Changing a nanobody against a DNA methyltransferase

The target is methylated-DNA--[protein]-cysteine S-methyltransferase, or possibly one domain of it.

Target sequence: MTEFQQLCYKTLKEKVPAGKVITYGGLAKLINHPNAYRAVGSAMNKNPFAPEVPCHRVVKSNGDLGKFAYDISLKVKRLEEESVLVENGKVVDFKKICI

Starting nanobody, with residues numbered sequentially along each chain: QVQLVETGGGLVQAGGSLRLSCAASGNTSGIEAMGWYRQAPGKQRELVAAILGGTTTLYADSVQGRFTISRDNAKNAVYLQMNSLTPEDTAVYFCNAVESDGGDFGDYENYWGQGTQVTVSS

A model of the two together, with the target as the first chain:
């Protein structure tokens, strides 16, 4: 497990609480690798610690849920359990809840 | 491929401590992370703690500050020190190892021990 992956998982768990979301680029910036949004995506797809490491809270910059290691319905279920509403594959009130 | 053997479970009074140990054997060169999960009756198995490499650790919120994971790389062993135990910690505790299956990189594989019972009486 690379240092980059470890940093993604640790930072995501610590900084993105239930009820909030972050973008792939936002997490990349948060870990001081602002251009590494594709590598963040790969780390999310490979995440072996879901849901404790909450990769379901990582979304595209427009609020679209994007691809995920699990199917999209599981991502929606987990977000809705945390009171994050999803309509037509997009997070409702994205600008308000995005970190 | 990878075999995991847990020891150290048992019965303890609330407020007490236990130390769990897990030894990995077989082809351990591909292990990238090790950790502990637990499963209480009627509940899903949940992550308790993991060590991801170097010194990076993860903890479930419910155990943060009470449990400490550590690793002995020379022995391919991981340990869970459990302090200030409560009855809610009662569960079967499973050792877990995460292995990359090669390449750049579809999937991690998970290996599991048989589990060790931890029972915390009030």
């Amino acid at each position: 497990m690379t240092e980059f992956q470890q940093l993604c998982y640790k930072t995501l768990k610590e900084k993105v609480p239930a009820g909030k979301v972050i973008t792939y680029g936002g997490l990349a910036k948060l870990i001081n690798h602002p251009n590494a949004y594709r590598a963040v995506g790969s780390a999310m797809n490979k995440n072996p610690f879901a849901p404790e490491v909450p990769c379901h809270r990582v979304v595209k910059s427009n609020g679209d849920l994007g691809k995920f290691a699990y199917d999209i319905s599981l991502k929606v279920k987990r977000l809705e359990e945390e009171s994050v509403l999803v309509e037509n594959g997009k997070v409702v009130d994205f600008k308000k809840i995005c970190i | 491929q990878v075999q995991l053997v847990e020891t150290g479970g048992g019965l303890v009074q609330a407020g007490g401590s236990l130390r769990l140990s897990c030894a990995a054997s077989g082809n351990t060169s591909g292990i990238e992370a090790m950790g502990w999960y637990r499963q209480a009756p009627g509940k899903q198995r949940e992550l308790v703690a993991a060590i991801l490499g170097g010194t990076t650790t993860l903890y479930a919120d419910s155990v943060q500050g009470r449990f400490t994971i550590s690793r002995d790389n020379a022995k391919n062993a991981v340990y869970l020190q459990m302090n200030s135990l409560t009855p809610e910690d009662t569960a079967v505790y499973f050792c877990n190892a995460v292995e990359s299956d090669g390449g750049d990189f579809g999937d991690y594989e998970n290996y599991w021990g048989q589990g060790t019972q931890v029972t915390v009486s009030s």

All the structures and binding effects here come from computation, and none has been measured.

Q: What happens when the nanobody takes T56I, F105Y and Y108N together? In CDR2, T56 hydrogen-bonds to the target's Q6 and packs against Q6 and K10. In CDR3, F105 has no steady contact, while Y108 rests against the target's M1, K46 and P48 and hydrogen-bonds to Q5.

A: The mutant is predicted to bind far worse, with no reliable placement on the target. Losing the broad ring of Y108 is a plausible cause, though the changes cannot be separated. The starting sequence remains the working design.

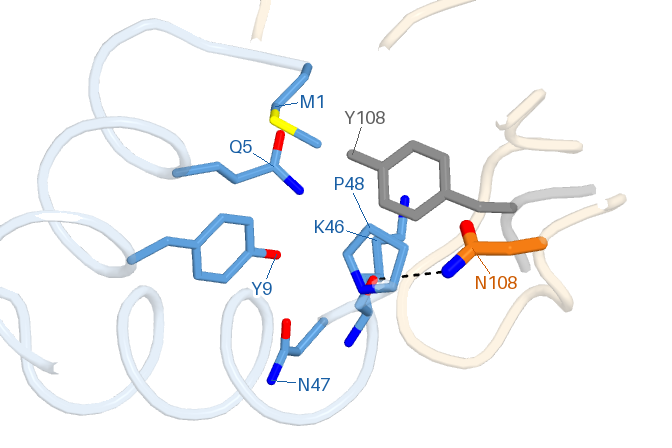
Y108N near the target's M1, Q5, K46 and P48, with the old side chain gray, the new one orange and target residues blue. In every panel, a dashed line is a polar contact in that particular model; the description keeps to bonds found in a majority of the models.

Q: How about E32N, T56K and V98I? Besides T56 at the target's Q6 and K10, these replace E32 in CDR1, which touches the target's M1 and hydrogen-bonds to its backbone, and V98 in CDR3, which lies against P48 and F49.

A: Predicted binding is much worse, and the complex is uncertain. The shorter asparagine may fall short of M1, or the lysine may be repelled by K10, but no single change can be blamed.

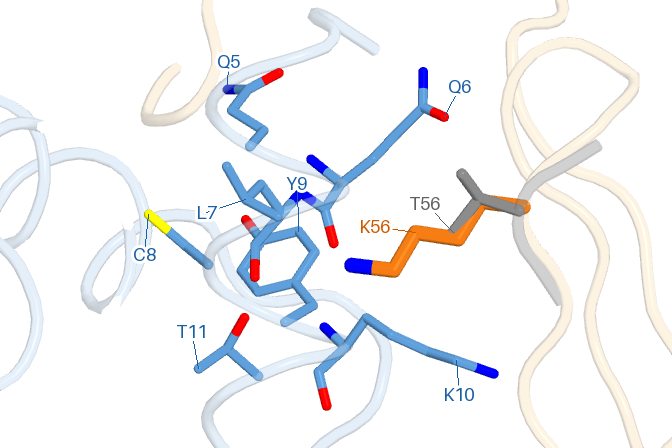
T56K laid onto the earlier design's pose, near the target's Q6 and K10.

Q: L52 in CDR2 nestles among the target's M1, Q6, Y9 and F49. What does L52D do?

A: This change alone is predicted to make binding far worse, leaving no dependable pose. The patch is largely nonpolar, so an aspartate would probably have to shed water without finding a compensating charge.

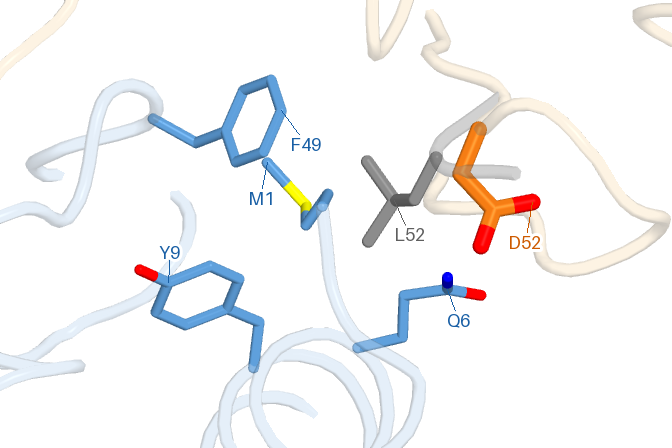
L52D laid onto the earlier design's pose, among the target's M1, Q6, Y9 and F49.

Q: The backbone of T57 in CDR2 hydrogen-bonds to the target's K10. Does T57N matter?

A: Predicted binding is about the same, and the working design keeps T57. Asparagine makes the same bond, as might be expected of a contact that uses the main chain.

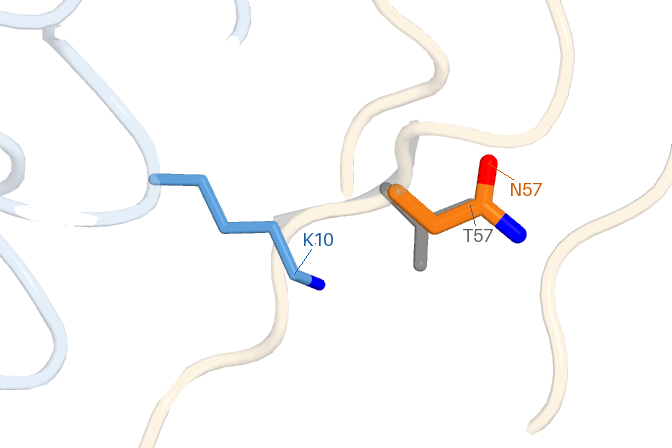
T57N beside the target's K10.

Q: What about F105W, which enlarges a CDR3 ring that has no steady hold on the target?

A: The prediction hardly moves. The tryptophan reaches the target's S42, and the backbone of the nanobody's G103 gains a hydrogen bond to K46. New contacts evidently need not bring a net gain, and F105 stays.

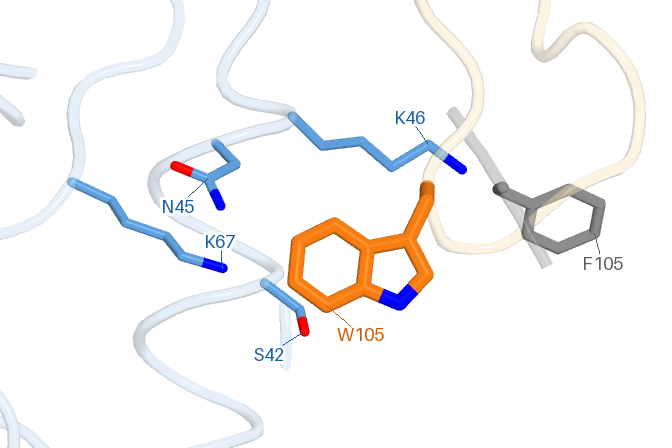
F105W near the target's S42, N45, K46 and K67.

Q: How do L52F, T57A and F105A fare together? L52 sits against the target's M1, Q6, Y9 and F49, T57 bonds to K10 through its backbone, and F105 has no regular partner.

A: This mutant is predicted to bind far worse and has no convincing pose. Positions 57 and 105 have each tolerated another residue, so suspicion falls on phenylalanine crowding the space at 52, though that change is not tested alone.

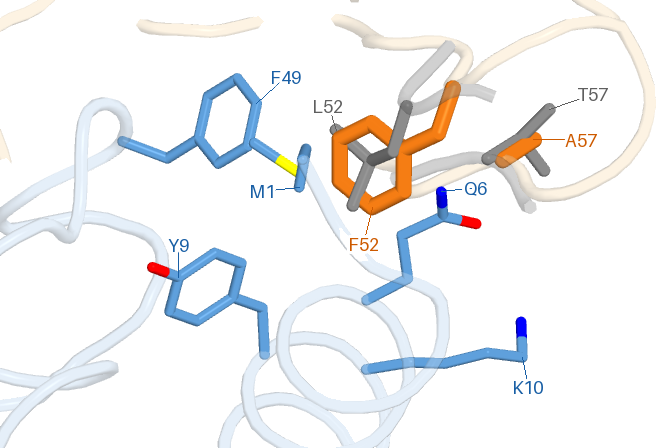
L52F and T57A with the target's M1, Q6, Y9, K10 and F49.

Q: E99 in CDR3 makes no lasting contact with the target. What comes of E99V?

A: The mutant is predicted to bind better and becomes the working design. Valine makes no steady contact either, so the contacts do not explain the gain. It might help shape the loop next to the nanobody's V98.

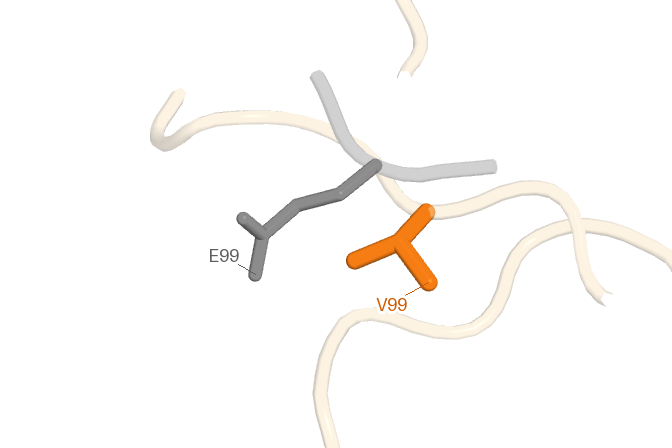
E99V, with no target residue close enough to be drawn.

Q: The nanobody's T56 hydrogen-bonds to the target's Q6 and packs against Q6 and K10. What if it becomes glutamate, T56E?

A: Binding is predicted to be worse, so the change is dropped. Glutamate still touches Q6 but loses the hydrogen bond and the contact with K10. No salt bridge forms despite the nearby lysine, and a long charged side chain may simply fit less well than a compact one.

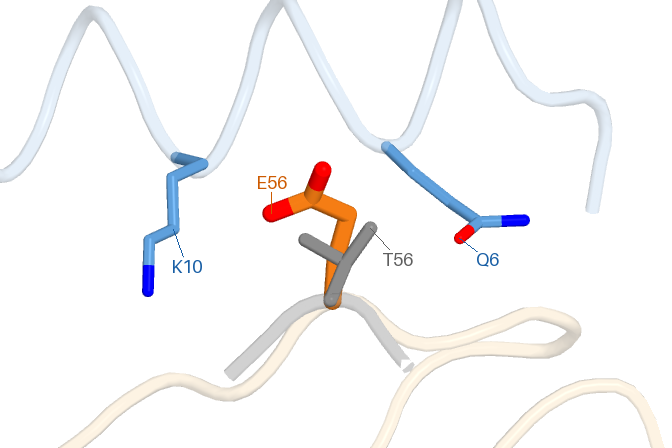
T56E beside the target's Q6 and K10.

Q: E32 in CDR1 leans on the target's M1 and hydrogen-bonds to its backbone. What does E32Q do?

A: Predicted binding improves, and Q32 joins V99 in the working design. Glutamine keeps both interactions with M1, and the backbone of the nanobody's G106 gains a hydrogen bond to the target's K46. A neutral amide with the same reach is probably easier to tuck against the target than a carboxylate.

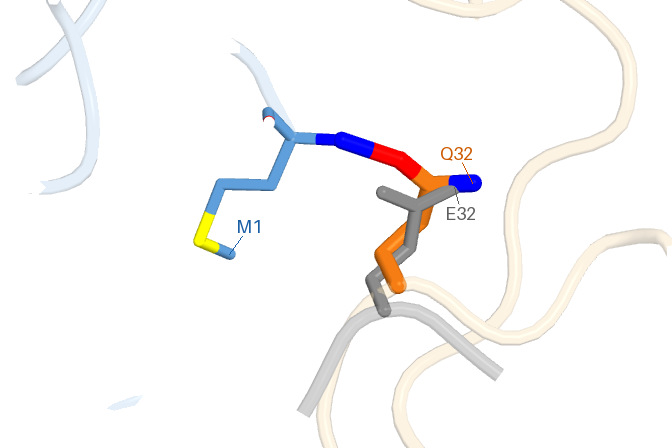
E32Q beside the target's M1.

Q: How does T56V compare with threonine, which packs against the target's Q6 and K10 and hydrogen-bonds to Q6?

A: The two are predicted to bind about equally, and T56 stays. Valine loses the hydrogen bond but still packs against both residues. Alongside the glutamate result, this suggests that a compact branched shape matters more here than the hydroxyl.

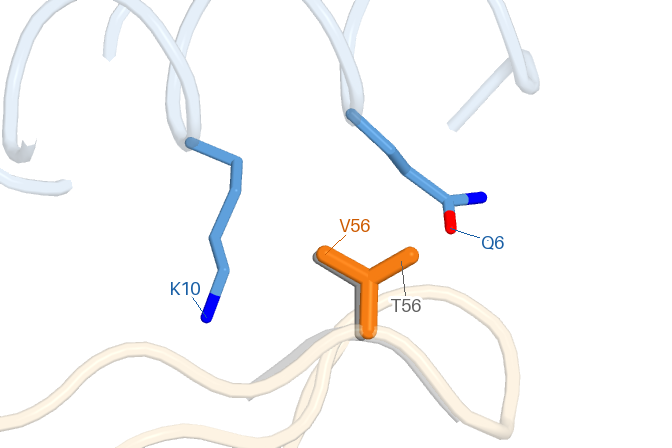
T56V against the target's Q6 and K10.

Q: V98 in CDR3 rests on the target's P48 and F49. What is the effect of V98W?

A: The mutant is predicted to bind far worse and is set aside. Tryptophan touches the same residues, but the nanobody's Y108 loses its packing on M1 and its hydrogen bond to Q5, and G106 loses its bond to K46. The bulky ring probably pushes the rest of CDR3 out of position.

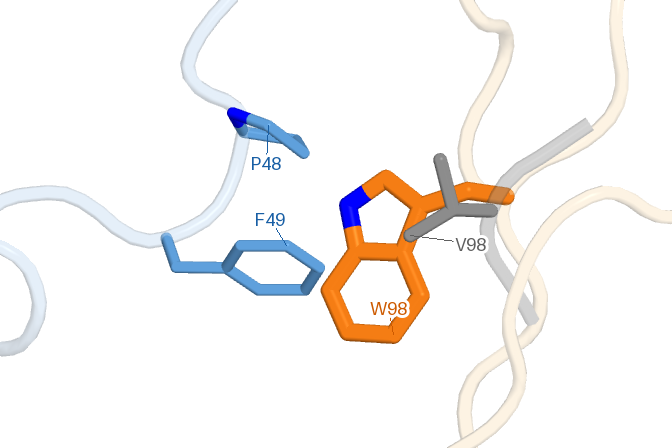
V98W against the target's P48 and F49.

Q: What if T56V is combined with L58I and N110P? T56 contacts the target's Q6 and K10, L58 in CDR2 lies against K10 and F49, and N110 in CDR3 only grazes P48.

A: This combination is predicted to bind better, and all three changes enter the working design. V56 packs against Q6 and K10, I58 now meets the target's Y9 and V53, and P110 has no steady contact. Since T56V alone made little difference, the gain may come from isoleucine fitting those nonpolar neighbors, proline stiffening the loop, or the changes acting together.

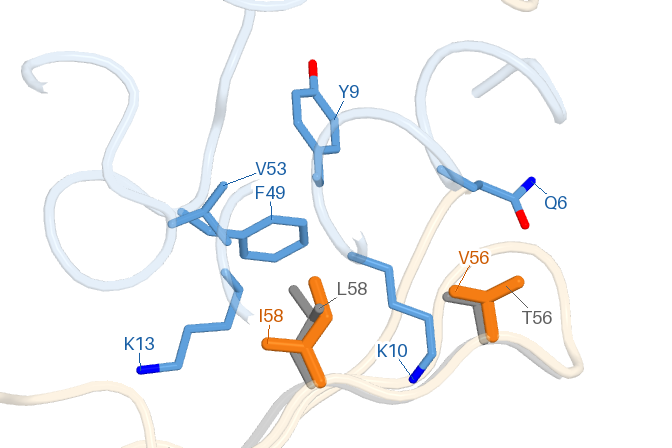
L58I and T56V with the target's Q6, Y9, K10, F49 and V53.

Q: G30 in CDR1, and S100 and E109 in CDR3, have no steady target contacts. What do G30S, S100P and E109L do?

A: Predicted binding is essentially unchanged, and none is kept. The new residues make no steady contacts either. Elsewhere, the nanobody's V98 comes off the target's F49, and D104 and G106 lose their backbone hydrogen bonds to K46, which suggests those contacts are not essential.

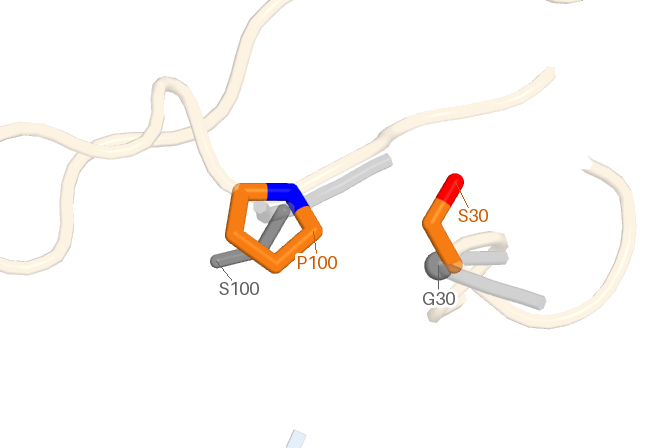
G30S and S100P, with no target residue near enough to be drawn.

Q: Y108 in CDR3 lies against the target's M1, K46 and P48 and hydrogen-bonds to Q5. How does Y108R fare?

A: It is predicted to bind worse, so tyrosine stays. Arginine finds no steady contact, and the nanobody's D104 and G106 lose their bonds to K46. Its F105 moves in against M1, K46 and P48, hinting that this surface suits an aromatic ring better than a positive charge.

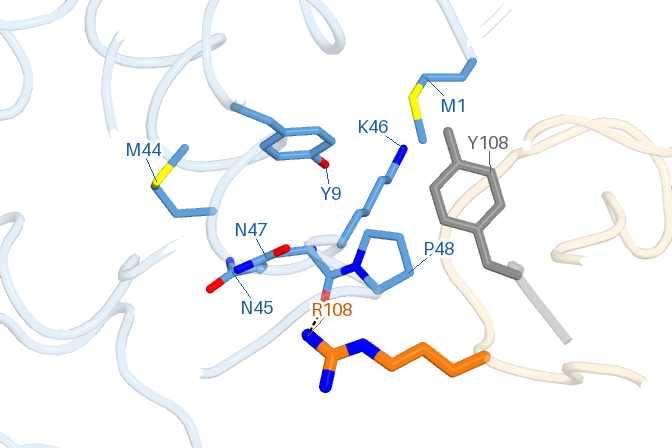
Y108R near the target's M1, K46 and P48.

Q: What follows from A33V, D104N and G106V? A33 in CDR1 just brushes the target's M1 and F49, while D104 and G106 in CDR3 hydrogen-bond to K46 through their backbones.

A: The prediction is for much worse binding, with no trustworthy pose, and the working design stands. Valine could crowd the interface at 33 or block a backbone turn that needs glycine at 106, but the individual effects are unknown.

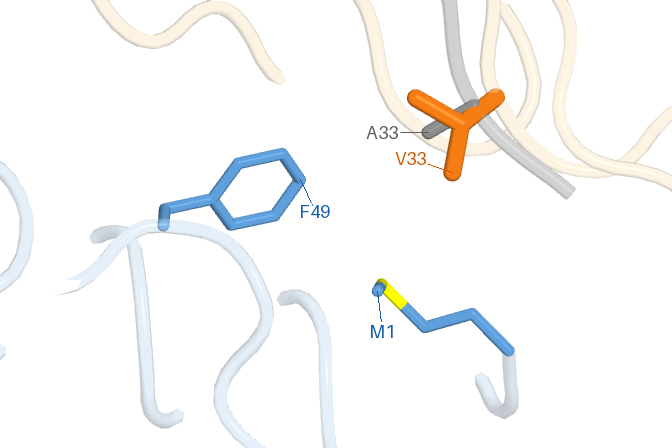
A33V near the target's M1 and F49.

Q: G102 in CDR3 has no consistent contact with the target. What does G102P do?

A: The mutant is predicted to bind about as well as the working design, which keeps glycine. Proline makes no steady contact either, and the loop appears to tolerate its rigidity without benefiting.

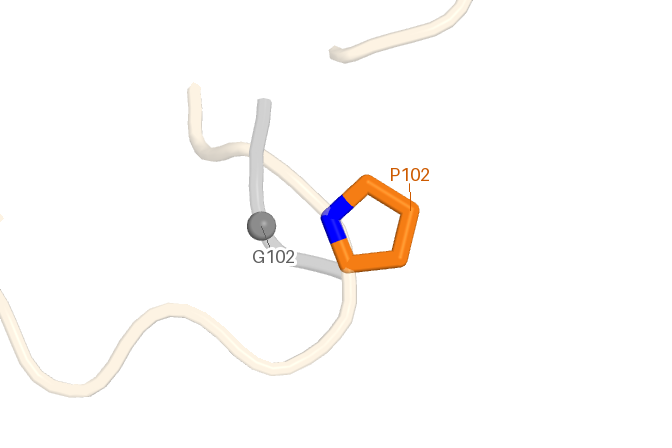
G102P, with no target residue within drawing range.

Q: Y59 in CDR2 makes only glancing contact with the target's K13. What about Y59W?

A: Predicted binding is worse, and the change is not kept. Tryptophan still only skims K13, but the nanobody's I58 shifts from the target's Y9 and V53 to F49, and its A50 loses contact with F49. The larger ring probably disturbs its neighbors' packing.

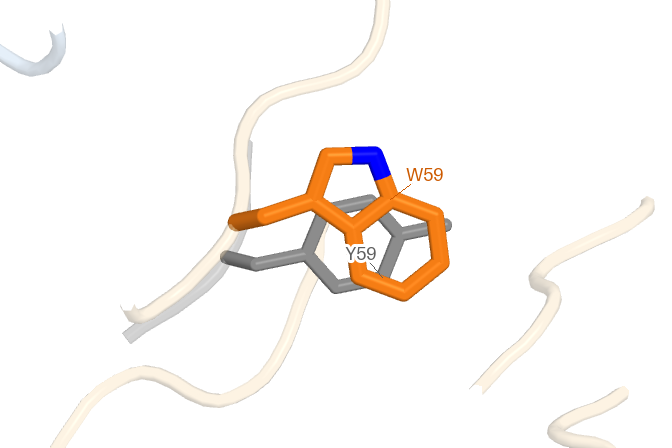
Y59W, with no target residue close enough to be shown.

The best design overall carries E32Q, T56V, L58I, E99V and N110P. It is predicted to bind far better than the starting nanobody, with a confidently modelled interface.

Final sequence: QVQLVETGGGLVQAGGSLRLSCAASGNTSGIQAMGWYRQAPGKQRELVAAILGGTVTIYADSVQGRFTISRDNAKNAVYLQMNSLTPEDTAVYFCNAVVSDGGDFGDYEPYWGQGTQVTVSS

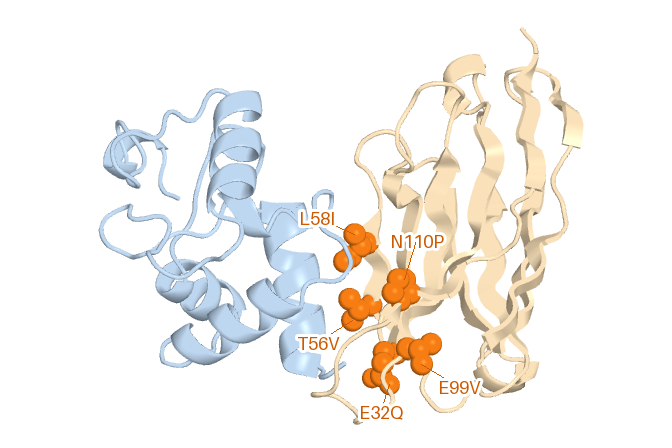
The whole final complex, with the target pale blue, the nanobody pale orange and the side chains that differ from the start as orange spheres.

The predictions favor a binder that covers the target's M1, Y9, P48, F49 and V53 with well-fitted nonpolar side chains. On the nanobody, that means leucine at 52, a small valine at 98 and tyrosine at 108, with L47 and A50 also against the target's F49. A compact threonine or valine suits position 56. Isoleucine at 58 and proline at 110 are favored as part of a set with V56, and valine at 99 helps without steady contact.

Among the polar contacts, the predictions favor neutral glutamine at 32, bonded to the backbone of the target's M1. The modelled interface also retains a salt bridge from the nanobody's D61 to the target's K13, never tested by a change, and backbone hydrogen bonds from T57 to K10 and from D104 and G106 to K46. The predictions argue against aspartate at 52, glutamate at 56, arginine at 108, and the bulk of tryptophan at 59 or 98.